Reshaping a minibinder for a bacterial HxlR family regulator

The starting design is a 71-residue helical minibinder that lays its first helix against a bacterial HxlR family transcriptional regulator, with support from its third helix.

Target: MPKSYSCPVELTVDVVGGRWRTVLLAHLKEGVHRYGELRRLTPGISEKMLSQRLRELEADGLISRKDLGTVPPHVEYDLTDEGRSLTPVLQALYDWGVARAERTGVSIDVP

Starting binder: SPEEEDEDRKLMALQHSILSAKALEQMGAPGLAEEFARRAEEILEDPGLTGEEKYRKMVELAAEYFRRAAQ

The first helix reaches the target's G17–R19 loop and two helical patches, one around V9, E10 and V13, the other around V89, A92, L93 and W96. The binder's third helix meets target C7, V9, E10 and V13. All structures here are predicted, and effects on binding are computed from them, not measured. Each mutant is compared with the template, the best design so far.

What does L14F do where the binder's leucine rests on target W96? Predicted affinity decreases sharply. The phenylalanine still touches W96, so the contacts don't explain the drop, though a rigid ring may fit less comfortably.

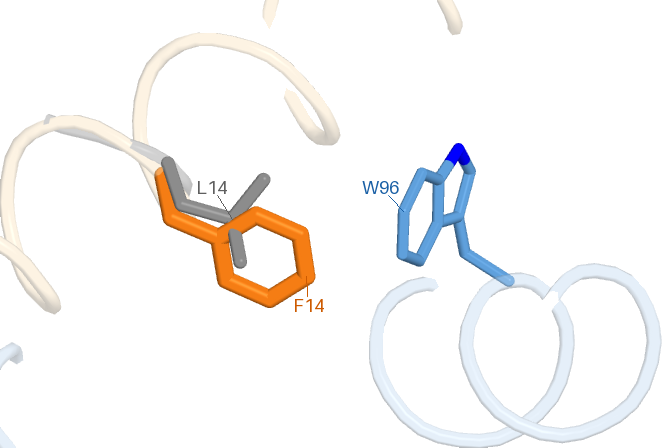
L14F beside target W96, with the old side chain gray, the new one orange and target residues blue. Here and below, any dashes link polar atoms that lie close in one sampled model; the description keeps to bonds found in a majority of the models.

How does D8S/L11Q/K22Q fare? D8 hydrogen-bonds to the backbone of target R19, L11 lies on G18 and R19, and K22 touches A92. The set is predicted to be tolerated, and the template stays. S8 and Q22 only graze the target, while Q11 keeps the loop contacts. Binder E4 gains a salt bridge to target R19 and a hydrogen bond to W20, perhaps compensating.

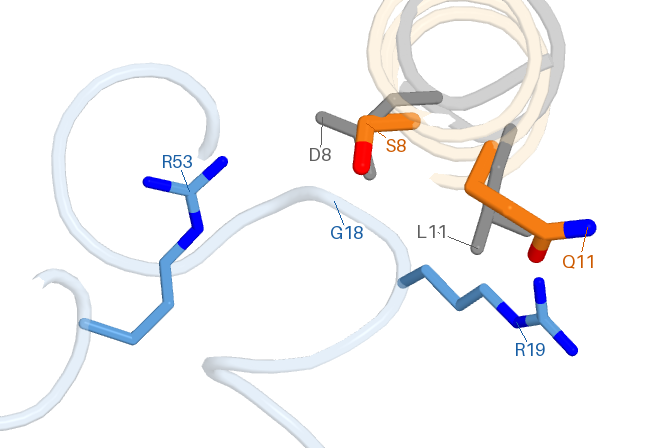
L11Q and D8S with target G18, R19 and R53.

What about L11W, at that leucine on target G18 and R19? Predicted affinity increases, and this becomes the template. The tryptophan covers the same residues, its flat ring plausibly suiting the exposed glycine backbone and arginine stem. The gain may be partly indirect: binder E4 now touches target M49, and D8 adds contact with G18 and a salt bridge to R53.

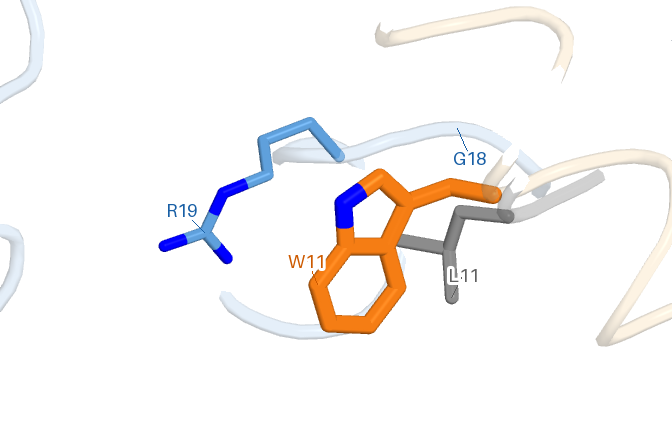
L11W against target G18 and R19.

How does H16M affect the histidine's site on target V9, E10 and V13? The modelled interaction gets stronger, and the replacement is carried forward. Methionine has the same partners, but its flexible, nonpolar chain probably settles against the two valines better than a polar ring.

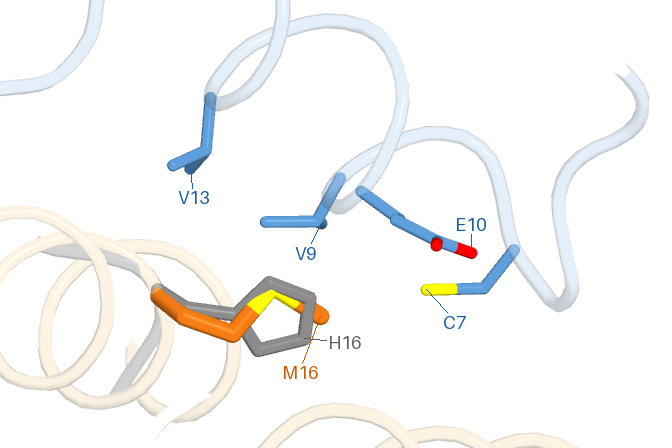
H16M with target C7, V9, E10 and V13.

What happens with M12I, where methionine lies on target V13 and G17? It is predicted to be harmful. Isoleucine keeps both contacts and adds G18, but binder Y55 loses target V13. Branching close to the backbone may disturb the packing they share.

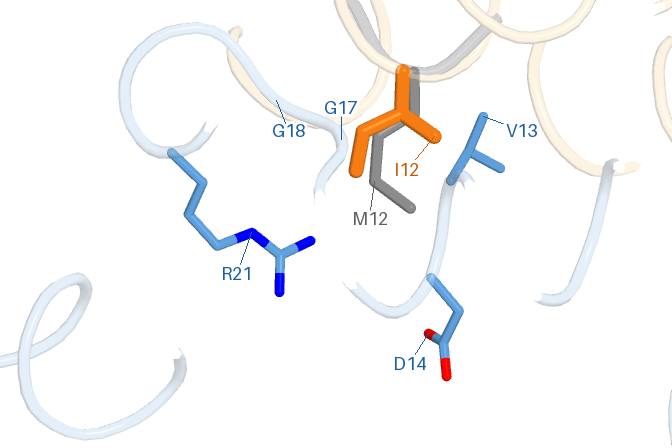
M12I with target V13, D14, G17, G18 and R21.

And E7D/D8L/M12Q? E7 grazes target R19, D8 holds G18, R19 and R53, and M12 covers V13 and G17. The modelled interaction gets weaker. Q12 hydrogen-bonds to the V13 backbone, and binder Q15 to target T22, but D7 has no steady contact, L8 only brushes the target and K22 leaves A92. Losing the aspartate's polar bonds is a plausible, unisolated cause.

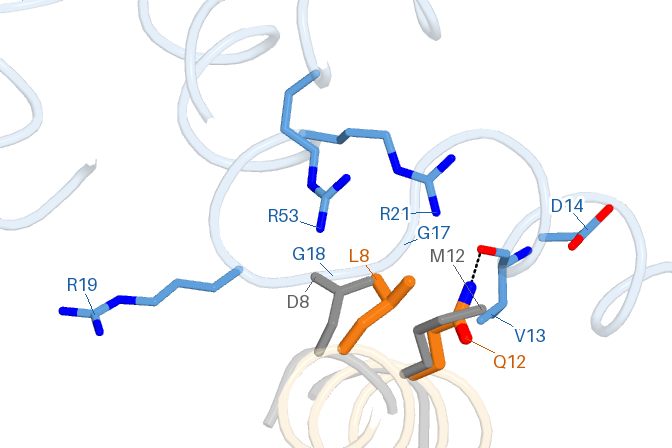
M12Q and D8L with target V13, G17, G18, R19 and R53.

What comes of D8L/E41D/Y55F? Besides D8 at the target loop and R53, this changes E41, which has no steady partner, and Y55, which touches target V13. It is predicted to be severely damaging. The mutant cannot be placed on the target with confidence, so its contacts can't be read or any one replacement blamed.

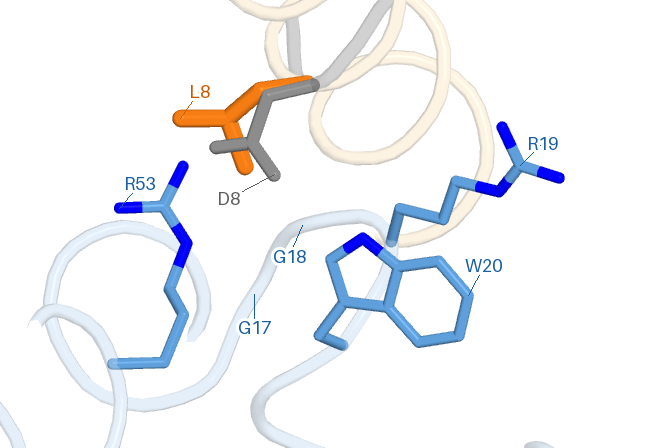
D8L, with the mutant laid onto the template's pose, near target G17, G18, R19, W20 and R53.

Does E4D alone matter, given that the glutamate touches target M49? It is predicted to be harmless but brings no gain, so it is set aside. Aspartate still reaches M49, suggesting that either length serves.

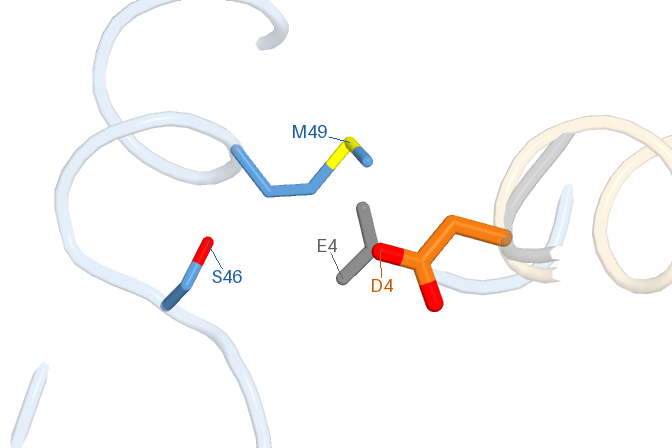
E4D near target S46 and M49.

How does W11V/M12E/I18A play out? W11 covers target G18 and R19, M12 covers V13 and G17, and I18 touches L93 and W96. Predicted affinity barely moves, and the template stands. V11 stays on the loop, A18 keeps only W96, and binder D8 and K22 lose some packing. New salt bridges, from E12 to target R21 and E41 to target R100, may offset the smaller nonpolar surface.

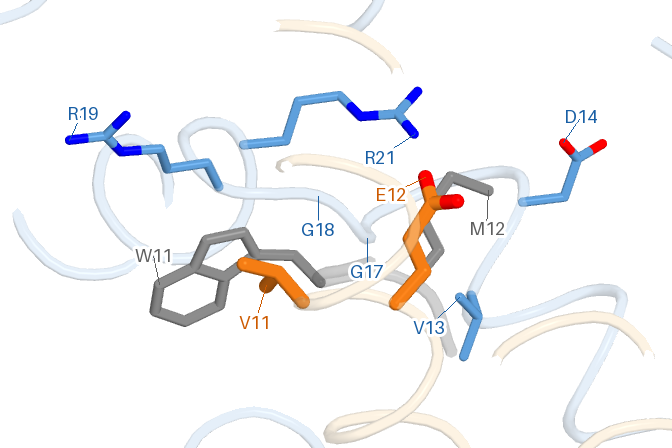
M12E and W11V with target V13, G17, G18, R19 and R21.

What does E5Q do at a glutamate that pairs with target R53? The modelled interaction is essentially unchanged, and E5 stays. Glutamine makes no steady contact, so this salt bridge seems dispensable, perhaps because binder D8 also pairs with R53.

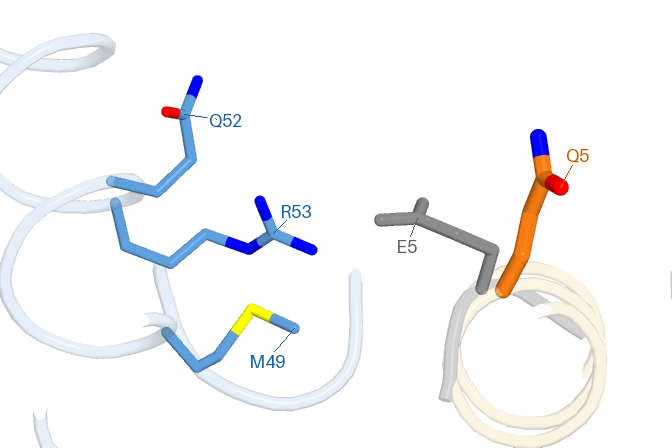
E5Q near target M49, Q52 and R53.

What about K10R, at a lysine with no steady target contact? It is predicted to be tolerated, without earning a place. Arginine keeps the charge and likewise finds no partner, although binder E7 now forms a salt bridge with target R19.

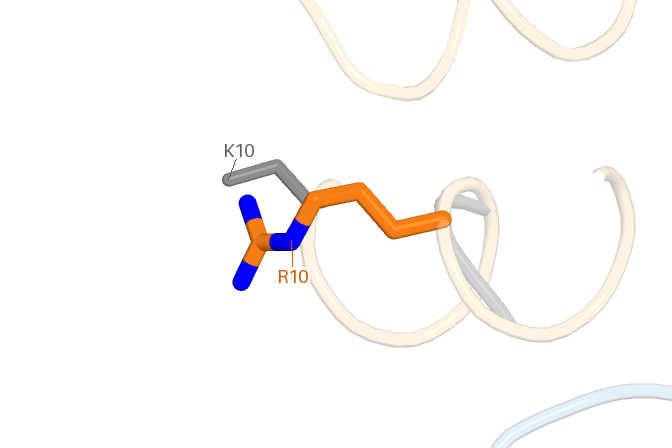
K10R, with no target residue close enough to draw.

Where does E4D/E7D/W11F lead? E4 touches target M49, E7 grazes R19, and W11 lies on G18 and R19. Predicted affinity holds level, leaving the template in place. D4 only brushes M49, but D7 pairs with R19 and F11 covers the loop. In this company, a smaller ring appears sufficient.

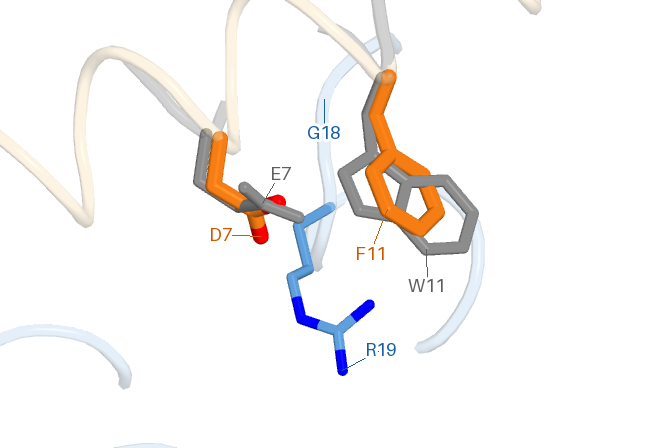
W11F and E7D with target G18 and R19.

What is the effect of Q15N/I18Y/A63Q? Q15 touches target G17 and L93 and hydrogen-bonds to the G18 backbone, I18 sits on L93 and W96, and A63 grazes S6. The modelled interaction gets much weaker. N15 bonds to G17 instead, Y18 keeps only W96, and Q63 rests on S6. Binder L14 and L19 lose target W96 and V89 respectively, suggesting that the combination unseats the helix from this nonpolar patch.

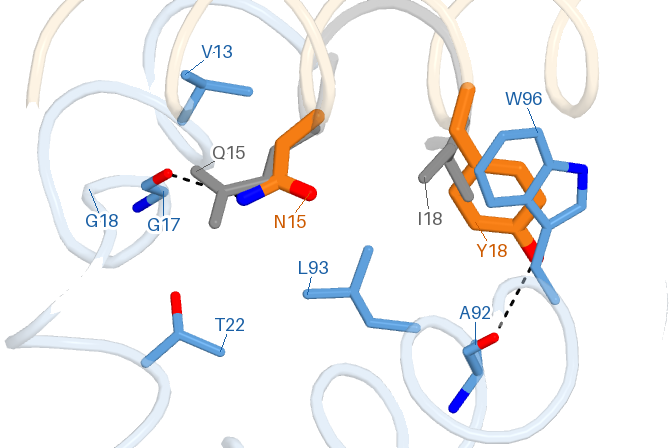
Q15N and I18Y with target G17, G18, A92, L93 and W96.

How about E5T/D8F/A63S? E5 and D8 both pair with target R53, D8 also holds G18 and the R19 backbone, and A63 grazes S6. Predicted affinity decreases steeply. T5 has no steady contact, F8 lies on target G18 and R21, and S63 skims S6 and C7. Both salt bridges to R53 and the R19 hydrogen bond are gone, which probably outweighs the ring's packing.

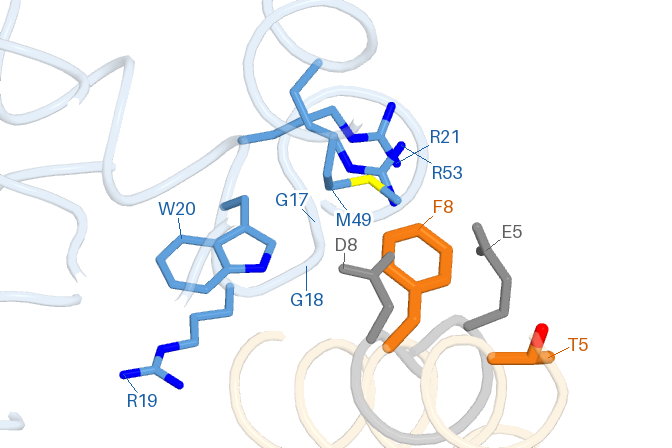
D8F and E5T with target G18, R19, R21 and R53.

What follows from E5H/M12S/M16Y? E5 pairs with target R53, M12 covers V13 and G17, and M16 sits on V9, E10 and V13. The set is predicted to be harmful. H5 loses its partner, and S12 trades packing for a hydrogen bond to the G18 backbone. Y16 keeps its neighbours, but binder V59 and F66 lose target E10 and V9, so the tyrosine may be crowding the third helix away.

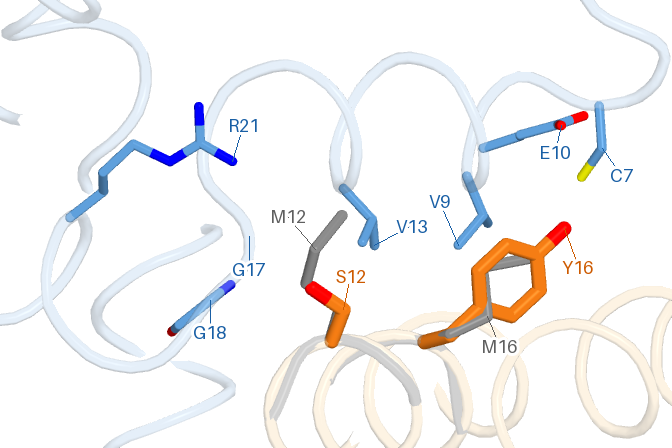
M16Y and M12S with target V9, E10, V13, G17 and G18.

Does E41Q make a difference at a second-helix residue with no steady partner? It is predicted to be neutral and is not kept. Glutamine only grazes target R100, consistent with a peripheral position.

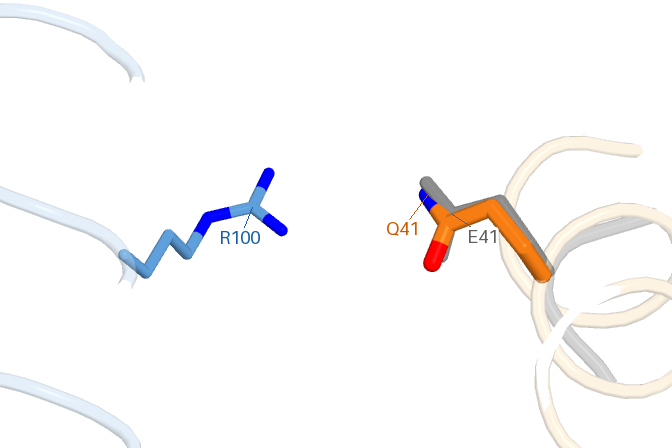
E41Q near target R100.

What does E4D/K22A/F66W bring? E4 touches target M49, K22 touches A92, and F66 lies on C7 and V9. It is predicted to be advantageous and becomes the template. D4 keeps M49, A22 has no steady contact, W66 lies on C7 and P8, and binder A63 settles onto target S6. Rings often pack well against proline, and E4D alone made no difference, but the parts played by F66W and K22A cannot be separated.

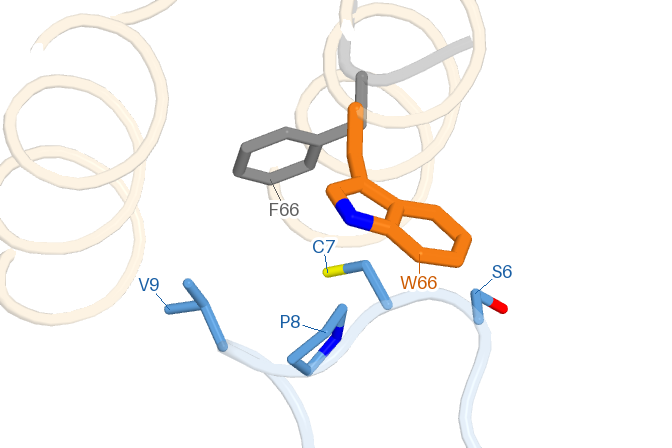
F66W with target S6, C7, P8 and V9.

The best design overall carries E4D/L11W/H16M/K22A/F66W. Its modelled interface is confident, and it is predicted to bind far better than the starting design.

Final binder: SPEDEDEDRKWMALQMSILSAAALEQMGAPGLAEEFARRAEEILEDPGLTGEEKYRKMVELAAEYWRRAAQ

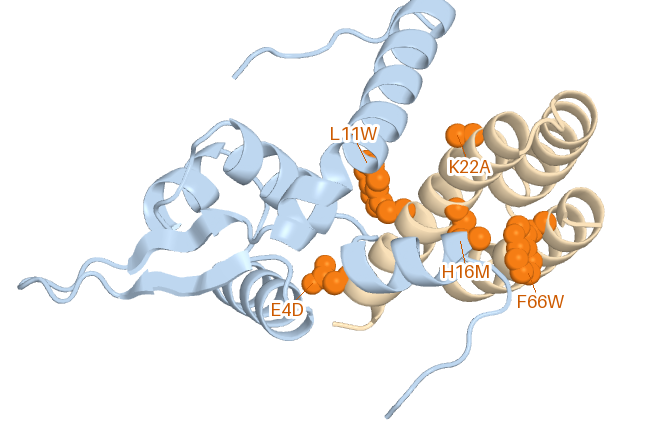
The final complex, with the target pale blue, the binder pale orange and side chains that differ from the start as orange spheres.

For this target, the predictions favor a mostly nonpolar first-helix face with well-placed polar groups at the loop. Binder D8 bonds to the target's R19 backbone and R53, while Q15 bonds to the G18 backbone. Tryptophan beats leucine at position 11, although smaller residues there are tolerated in combinations. Flexible methionines at 12 and 16 suit the patch around target V13, with glutamate at 12 a possible alternative. Aliphatic L14, I18 and L19 cover the patch formed by target V89, L93 and W96. On the third helix, Y55, V59, A63 and W66 cover target V13, E10, S6, C7 and P8.

The predictions argue against phenylalanine at binder position 14 and isoleucine at 12. With less certainty, since these were only tried in combinations, they also discourage bulky nonpolar residues at 8, tyrosine at 16 or 18, and a shorter side chain at 15. Conservative replacements at 4, 5, 10 and 41 make little predicted difference on their own.